Student: The target is a nucleoside 2-deoxyribosyltransferase from Treponema, possibly just one domain of it. What kind of site does it offer a 79-residue minibinder?

Target: MRNKIYVIKGMPHEQQDQCCTIDVGKVLANEYKKNPSDFEKESKFDAFCYFRQIIDSVIEPGKTRIVFSNLGILLEKDFALDVPRFFLEYAKDYQVFVLQGPFNIVDGNKLVWNVDNPENKIEFAQGVIENLNQE

Starting design: QEPASEDDLEELEVLFELYIRFFRRRRRRNDDGPSSQILERLQELIKKMNPDELSAFVKKQFRKFGSEARYVIDLILDR

Co-folded model of the target and the binder:
């Protein structure tokens, strides 16, 4: 098992009892509602560590697979987040899946939200992501 | 279209507030940067709301943010 990010259209068919689903936008919004000033301070100083702490706190114990969805907030310029690295850190300990949602896969290594504005993208190194053609 | 859930309404309100804060920063820096993914998500969430929910949301944002809410609401509704 290598550090890979699997892009899927729907939930994995196998080992669903080992999956933790994380709606990133809702998880971060919930944390902002609880602690707005902490969120603001951390987003300017170190969004990587702060968002990691939030996500880690909601991962169910004993799960080996994470399915991330609703990723758009991570691309917000003001956070200056290294999004590929953010997901690859989870891939060290988990099998990581990303729900494609509205993203298009471009050149085999890019998730592009709006093809008319391709600057809104998540660009991985070649060979890091795999497109799983699930229904 | 899936109808709005309570979680959707909570996300909408939080993202609206975050967009206002980032909008204020961009204006102070005269920065036209790329389109915000928060704006795209706000547009998705707004499409789930019925007219009564939308009216209540709009009134709430005007109470919190005044004229800045009007500007952002116009962006979300493609006005």

Tutor: A largely helical one. The binder's first helix runs past target Lys26, Ala29, Tyr32 and Lys33 toward acidic Glu76 and Asp78, while its second reaches Asn70 and Glu76. All structures and effects on binding here are a model's informed guesses, not measurements.

Student: What does Glu17Val/Pro34Leu do to the binder?

Tutor: It makes a poorer predicted binder, with no reliable placement on the target. Glu17 hydrogen-bonds to target Tyr32, which valine's side chain cannot do. Pro34 only grazes target Lys77 and Asn120 but may shape the binder's loop, so either change could be responsible.

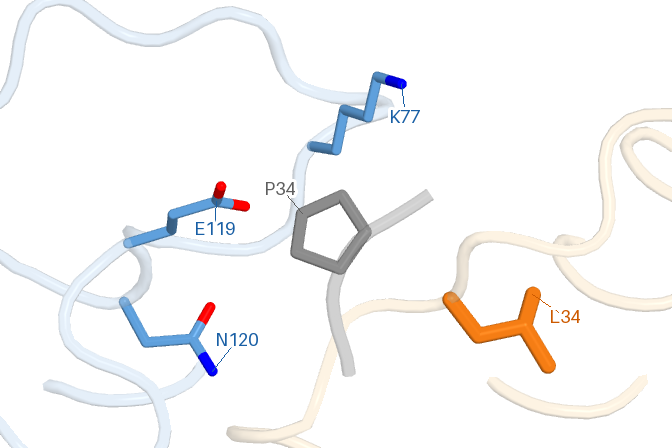
Pro34Leu overlaid on the earlier pose near target Lys77, Glu119 and Asn120, with the old side chain gray, the new orange and target residues blue. These views use one predicted model apiece and draw its polar contacts as dashes; some don't hold up in repeat predictions, and the text doesn't count them.

Student: And Glu11Asp/Val14Phe, both in the first helix?

Tutor: Predicted affinity is far lower, and the pose is uncertain. Glu11 forms a salt bridge with target Lys26 and a hydrogen bond with Asn70, which shorter aspartate may struggle to reach. Val14 rests against target Ala29 and Tyr32, where phenylalanine may be too bulky.

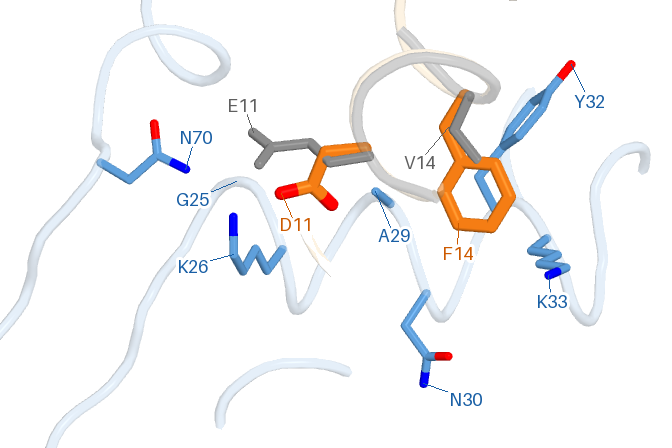
Glu11Asp/Val14Phe overlaid on the earlier pose near target Lys26, Ala29, Tyr32 and Asn70.

Student: What about Arg21Phe/Ser35Pro?

Tutor: The predicted effect is strongly negative, leaving no trustworthy pose. Arg21 hydrogen-bonds to target Tyr32 and pairs with Glu40, and phenylalanine can do neither. In the loop, proline removes the hydroxyl of Ser35, a residue hydrogen-bonded to target Asn117. This step cannot divide the blame.

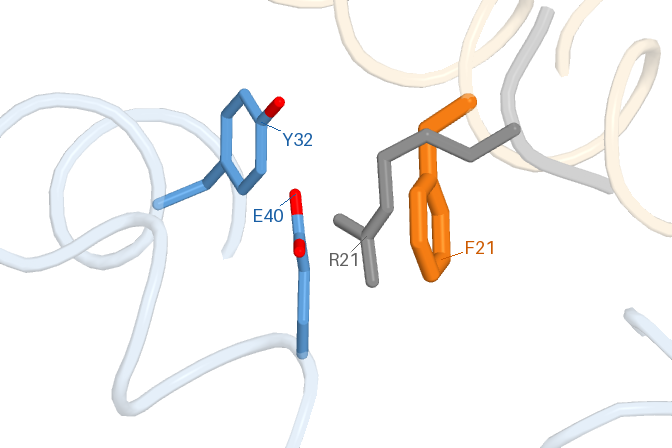
Arg21Phe beside target Tyr32 and Glu40.

Student: How does Glu11Asp/Glu17Lys fare?

Tutor: It is predicted to impair binding severely, with no dependable pose. The acid facing target Lys26 is again shortened, and the charge beside Tyr32 is reversed. Both glutamates may matter, though neither is changed alone.

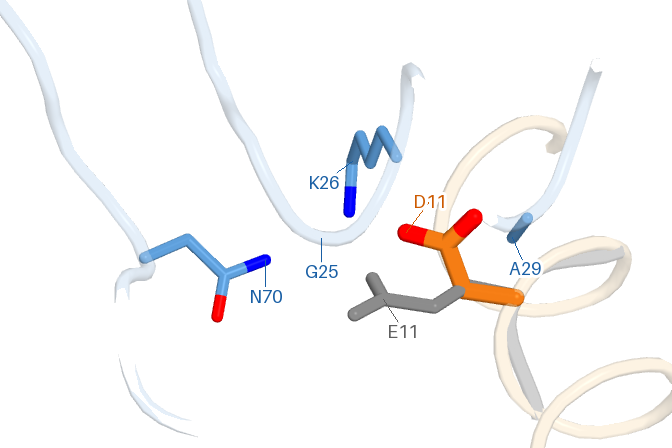
Glu11Asp overlaid on the earlier pose near target Lys26, Ala29 and Asn70.

Student: And Leu15Asn/Arg26Ile?

Tutor: That is a much poorer predicted binder, and its placement is unclear. Isoleucine cannot keep the salt bridge from binder Arg26 to target Glu76. Leu15 only brushes target Ile73, but asparagine favors helices less and could weaken the binder's fold.

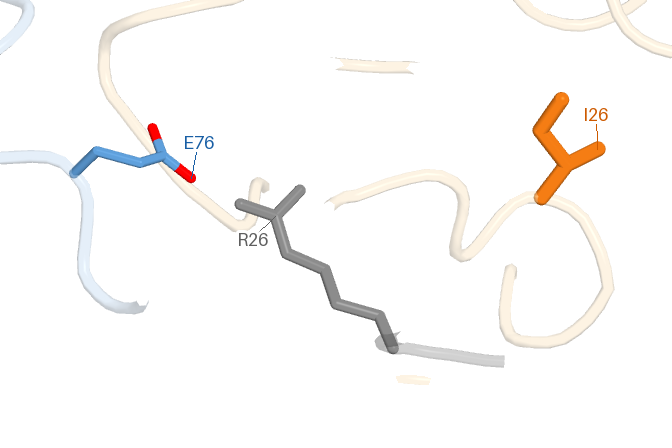
Arg26Ile overlaid on the earlier pose near target Glu76.

Student: What happens with Glu10Arg/Glu40Ala?

Tutor: Predicted affinity is about the same, and the starting sequence remains the working design. Binder Glu10 has a salt bridge with target Lys33, whereas arginine lies against that lysine despite their like charges. Ala40 gives up binder Glu40's contact with target Trp113. Both original contacts look dispensable, unless the effects cancel.

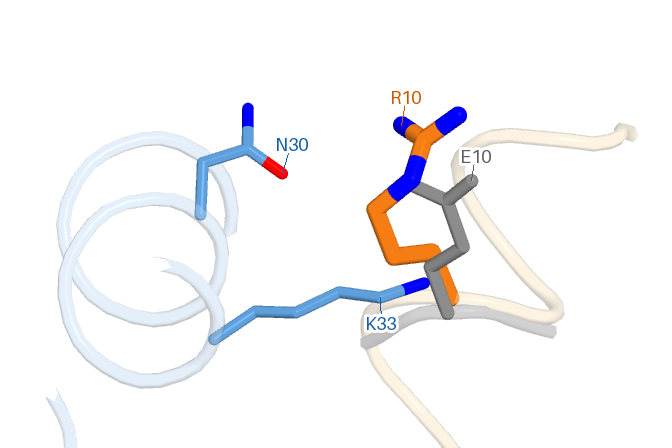
Glu10Arg beside target Asn30 and Lys33.

Student: What about Ser36Ala/Gln37Ala, at the start of the second helix?

Tutor: The pair is predicted to improve binding and enters the working design. Ala36 touches target Asn117, replacing serine's hydrogen bond to Glu76. Ala37 keeps glutamine's contacts with target Gly72 and Leu75 but drops Trp113 and Asn120. Elsewhere, binder Arg26 meets target Lys77, and Arg29 pairs with Asp78. Small, helix-friendly side chains may let this end settle better, though neither earns separate credit.

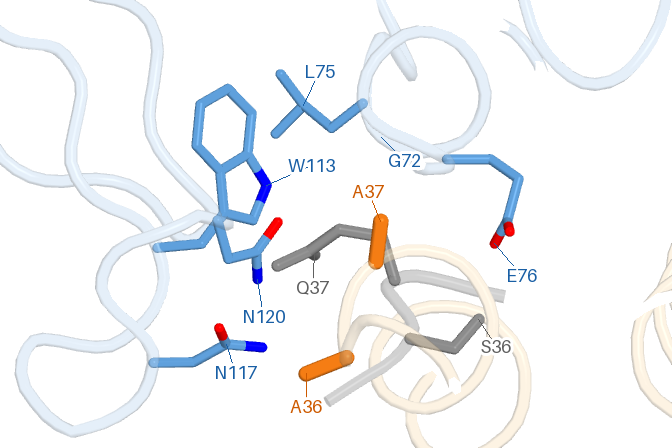
Ser36Ala/Gln37Ala among target Gly72, Leu75, Glu76, Trp113, Asn117 and Asn120.

Student: And Asp8Ser/Glu11Gln?

Tutor: It is predicted to diminish binding sharply, and the pose becomes unreliable. Both original acids form salt bridges with target Lys26. Serine and glutamine can hydrogen-bond but are uncharged, which suggests this lysine needs a negative partner.

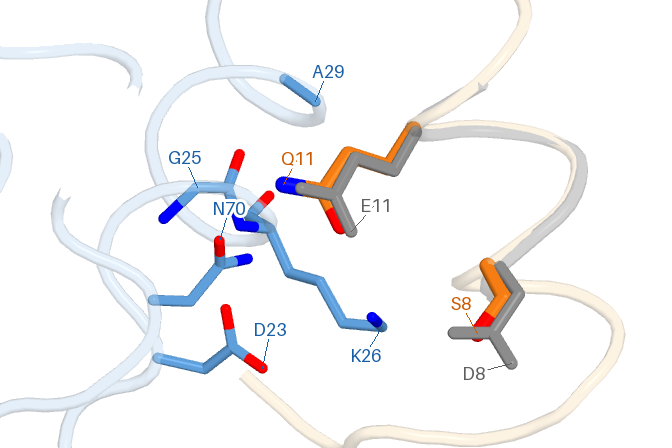
Asp8Ser/Glu11Gln overlaid on the earlier pose near target Asp23, Lys26, Ala29 and Asn70.

Student: What does Arg41Glu do?

Tutor: Predicted affinity is far lower, with no settled pose. An acid might seem to suit nearby target Lys26, but Arg41, in the second helix, lies against target Asn70 and hydrogen-bonds to it. That contact apparently outweighs the repulsion. An acid here might also repel the binder's own acids around Lys26.

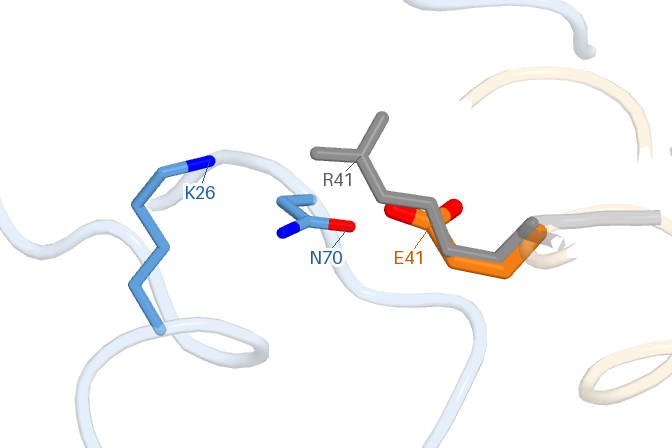
Arg41Glu overlaid on the earlier pose near target Lys26 and Asn70.

Student: What about Asp8Glu/Phe22Gln?

Tutor: The predicted effect is strongly negative, and the binder's position is doubtful. Glu8 keeps the charge facing target Lys26 but lengthens its reach. Gln22 removes the ring that covers target Glu76, Asp78 and Phe79. Losing that broad surface seems the likelier cause, but it isn't isolated.

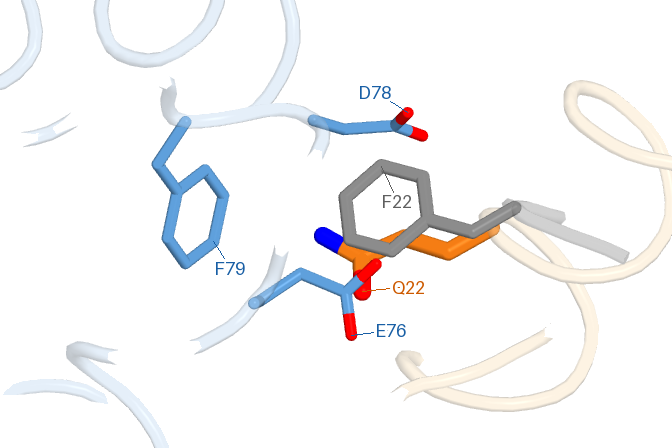
Phe22Gln beside target Glu76, Asp78 and Phe79.

Student: And Leu18Val?

Tutor: It is a much poorer predicted binder, without a credible pose. Leu18 reaches from the first helix to target Tyr32. Valine is also hydrophobic, but it is shorter and branches next to the backbone, so it probably fills the space badly and suits the helix less.

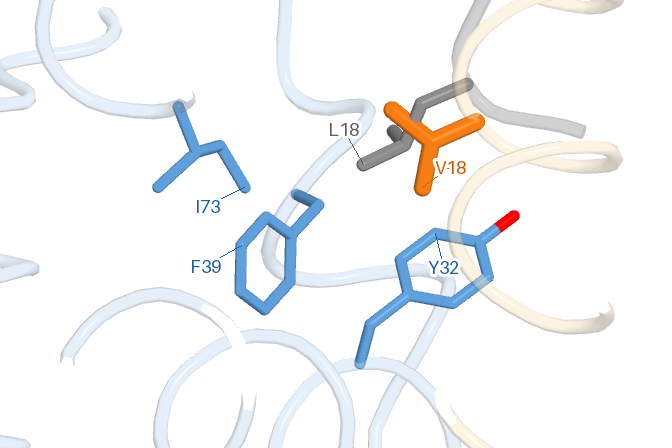
Leu18Val beside target Tyr32, Phe39 and Ile73.

Student: How about Asp7Leu/Arg41Leu?

Tutor: This is predicted to impair binding greatly, and no clear pose emerges. Asp7 touches target Lys26, so leucine removes an acid from that positive spot. Leu41 ends the repulsion with Lys26 but cannot supply arginine's hydrogen bond to Asn70. Either loss could contribute.

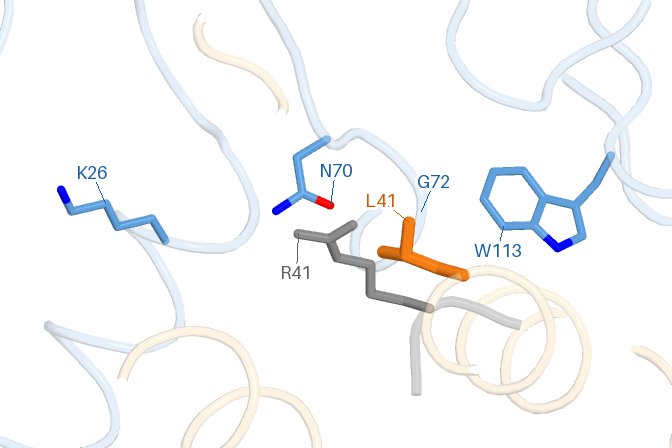
Arg41Leu beside target Lys26, Asn70, Gly72 and Trp113.

Student: And Arg25Tyr/Glu44Met?

Tutor: Predicted affinity is lower. Here binder Arg25 pairs with target Glu42 and hydrogen-bonds to the backbone of target Glu40, while Glu44 only skims Pro102. Neither replacement keeps a consistent contact, and binder Arg21, Phe22 and Ala37 each lose some contact too. Removing a positive charge from this acidic edge is a plausible cause.

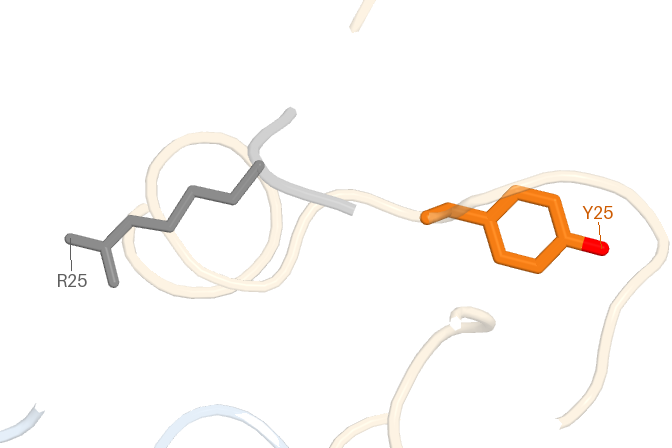
Arg25Tyr with the old binder overlaid on the new pose, and no target residue close enough to draw.

Student: What does Gly33Asp do in the loop?

Tutor: It is predicted to boost binding and joins the working design. Glycine has no lasting contact, whereas aspartate forms a salt bridge with target Lys77. That gain, perhaps with a less floppy loop, seems to outweigh the nearness of negative target Glu119. Binder Arg25 also loses its bonds to target Glu40 and Glu42, and Arg26 its contact with Lys77.

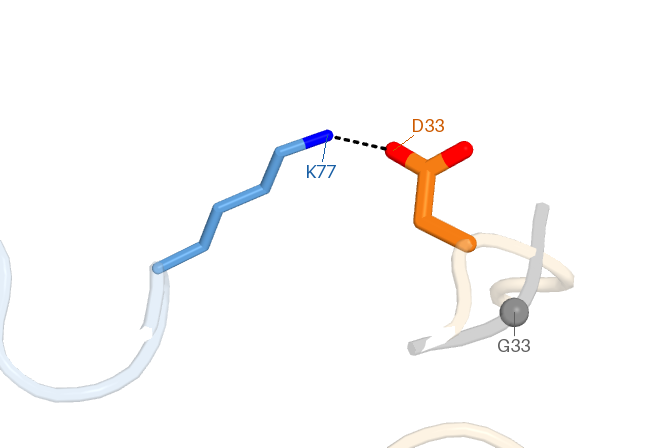
Gly33Asp beside target Lys77.

Student: And Arg29Ala/Ser35Pro?

Tutor: That is a better predicted binder, so both changes are kept. Ala29 gives up arginine's salt bridge with target Asp78, and Pro35 only grazes target Glu76, to which serine now hydrogen-bonds. Binder Ala37 leaves target Leu75, but Asp31 gains a salt bridge with Lys77, and Arg26 lies against that lysine again. The loop may be better arranged, through either change. Proline's tolerance here casts suspicion on Arg21Phe in the earlier pairing, although the background differs.

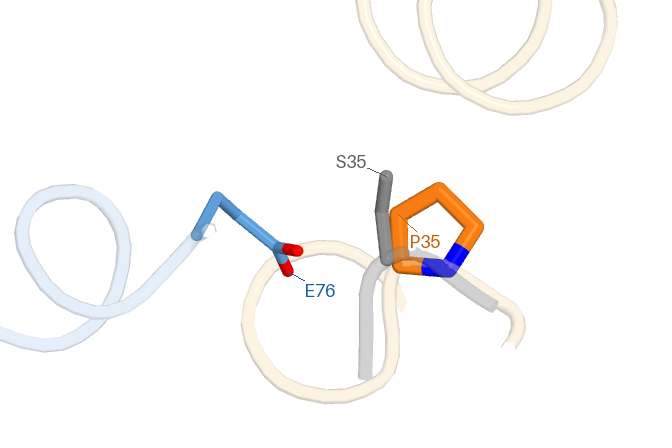
Ser35Pro beside target Glu76.

Student: What about Arg41Asp?

Tutor: The predicted effect is strongly negative. Aspartate hydrogen-bonds to the backbone of target Gly72 instead of to Asn70. Binder Ala37 regains target Leu75, but the backbone hydrogen bonds from Ala36, Ala37 and Ile38 to target Glu76 disappear. Arginine may therefore help position the second helix so that its exposed amide groups meet that acid.

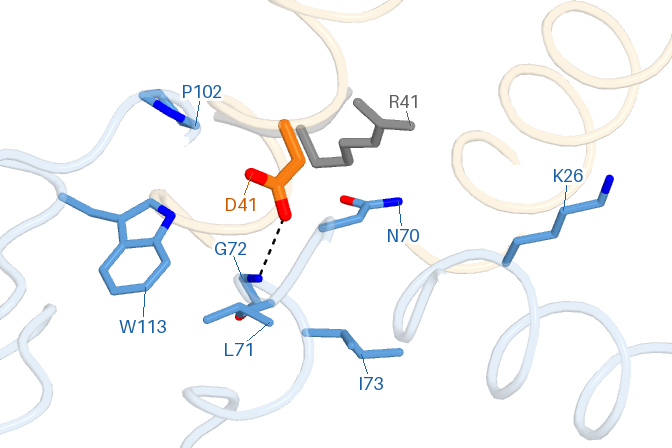
Arg41Asp near target Lys26, Asn70, Gly72 and Trp113.

Student: And Leu15Gln/Arg41Asp?

Tutor: Predicted affinity is far lower, and the pose is uncertain. Glutamine puts a polar group where leucine brushes target Ile73, and Arg41's contact with Asn70 is again removed. Arg41Asp is already costly alone, so this reveals little about position 15.

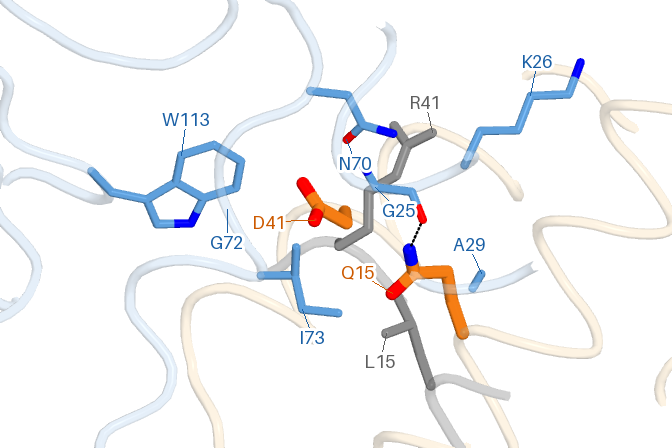
Leu15Gln/Arg41Asp near target Lys26, Asn70, Gly72 and Ile73.

Student: How does Val14Asp/Ile38Ala fare?

Tutor: It is predicted to diminish binding greatly, leaving no reliable placement. Aspartate brings a charge to valine's nonpolar contact with target Ala29 and Tyr32. Alanine could keep Ile38's backbone hydrogen bond to target Glu76, but offers less surface against it.

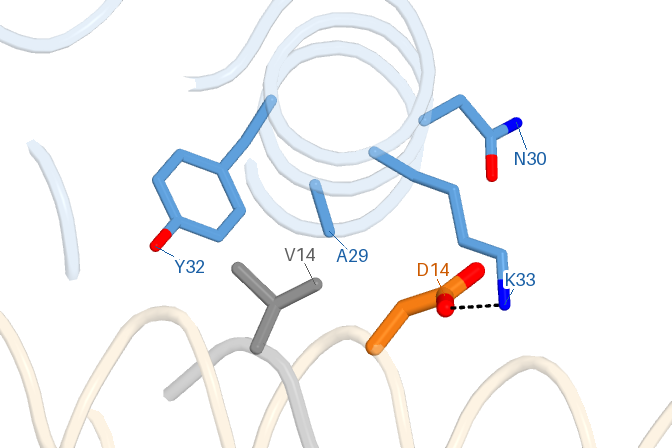
Val14Asp beside target Ala29, Asn30, Tyr32 and Lys33.

Student: And Val14Asp alone?

Tutor: It is a much poorer predicted binder, also without a dependable pose. Burying a charge against target Ala29 and Tyr32 is probably expensive. This change is enough to explain the previous step, so Ile38Ala's effect remains unknown.

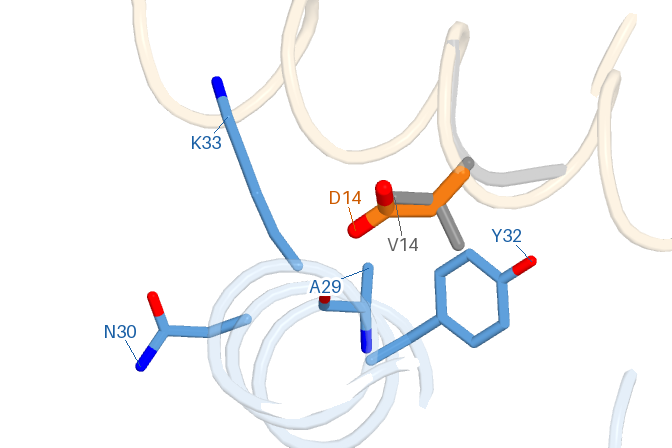
Val14Asp overlaid on the earlier pose near target Ala29, Asn30, Tyr32 and Lys33.

Student: Which design comes out best overall?

Tutor: The one carrying Arg29Ala/Gly33Asp/Ser35Pro/Ser36Ala/Gln37Ala. It is a far better predicted binder than the start, with a confidently modelled interface.

Final design: QEPASEDDLEELEVLFELYIRFFRRRRRANDDDPPAAILERLQELIKKMNPDELSAFVKKQFRKFGSEARYVIDLILDR

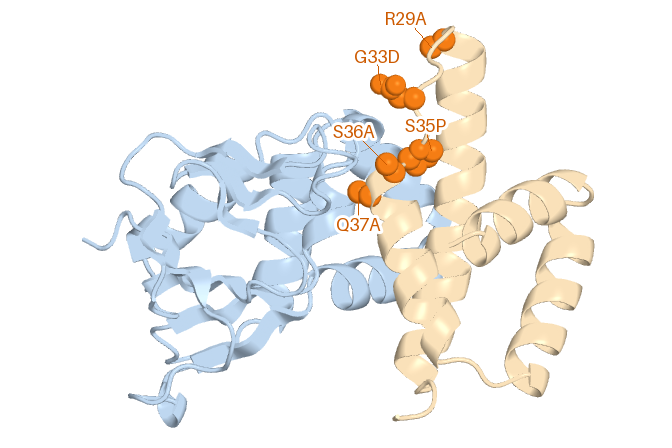
The whole final complex, with the target pale blue, the binder pale orange and side chains that differ from the start as orange spheres.

Student: So what does this target want from a binder?

Tutor: The predictions favor a first helix with compact, nonpolar Val14 against target Ala29 and Tyr32, and the longer Leu18 against Tyr32. In the second helix they favor Arg41 at target Asn70, despite nearby Lys26. Single changes support all three.

Paired changes suggest keeping binder Asp8 and Glu11 at target Lys26, Glu17 and Arg21 hydrogen-bonded to Tyr32, aromatic Phe22 against Phe79, and Arg25 and Arg26 facing the acidic patch around Glu76 and Asp78.

The predicted gains lie in and around the loop: an aspartate at binder position 33 for target Lys77, alanine at 29 together with proline at 35, and alanines at 36 and 37, where the backbone meets target Glu76. The predictions argue against a charge at binder position 14, a shorter branched residue at 18, an acid at 41, or neutralizing the acids that hold target Lys26.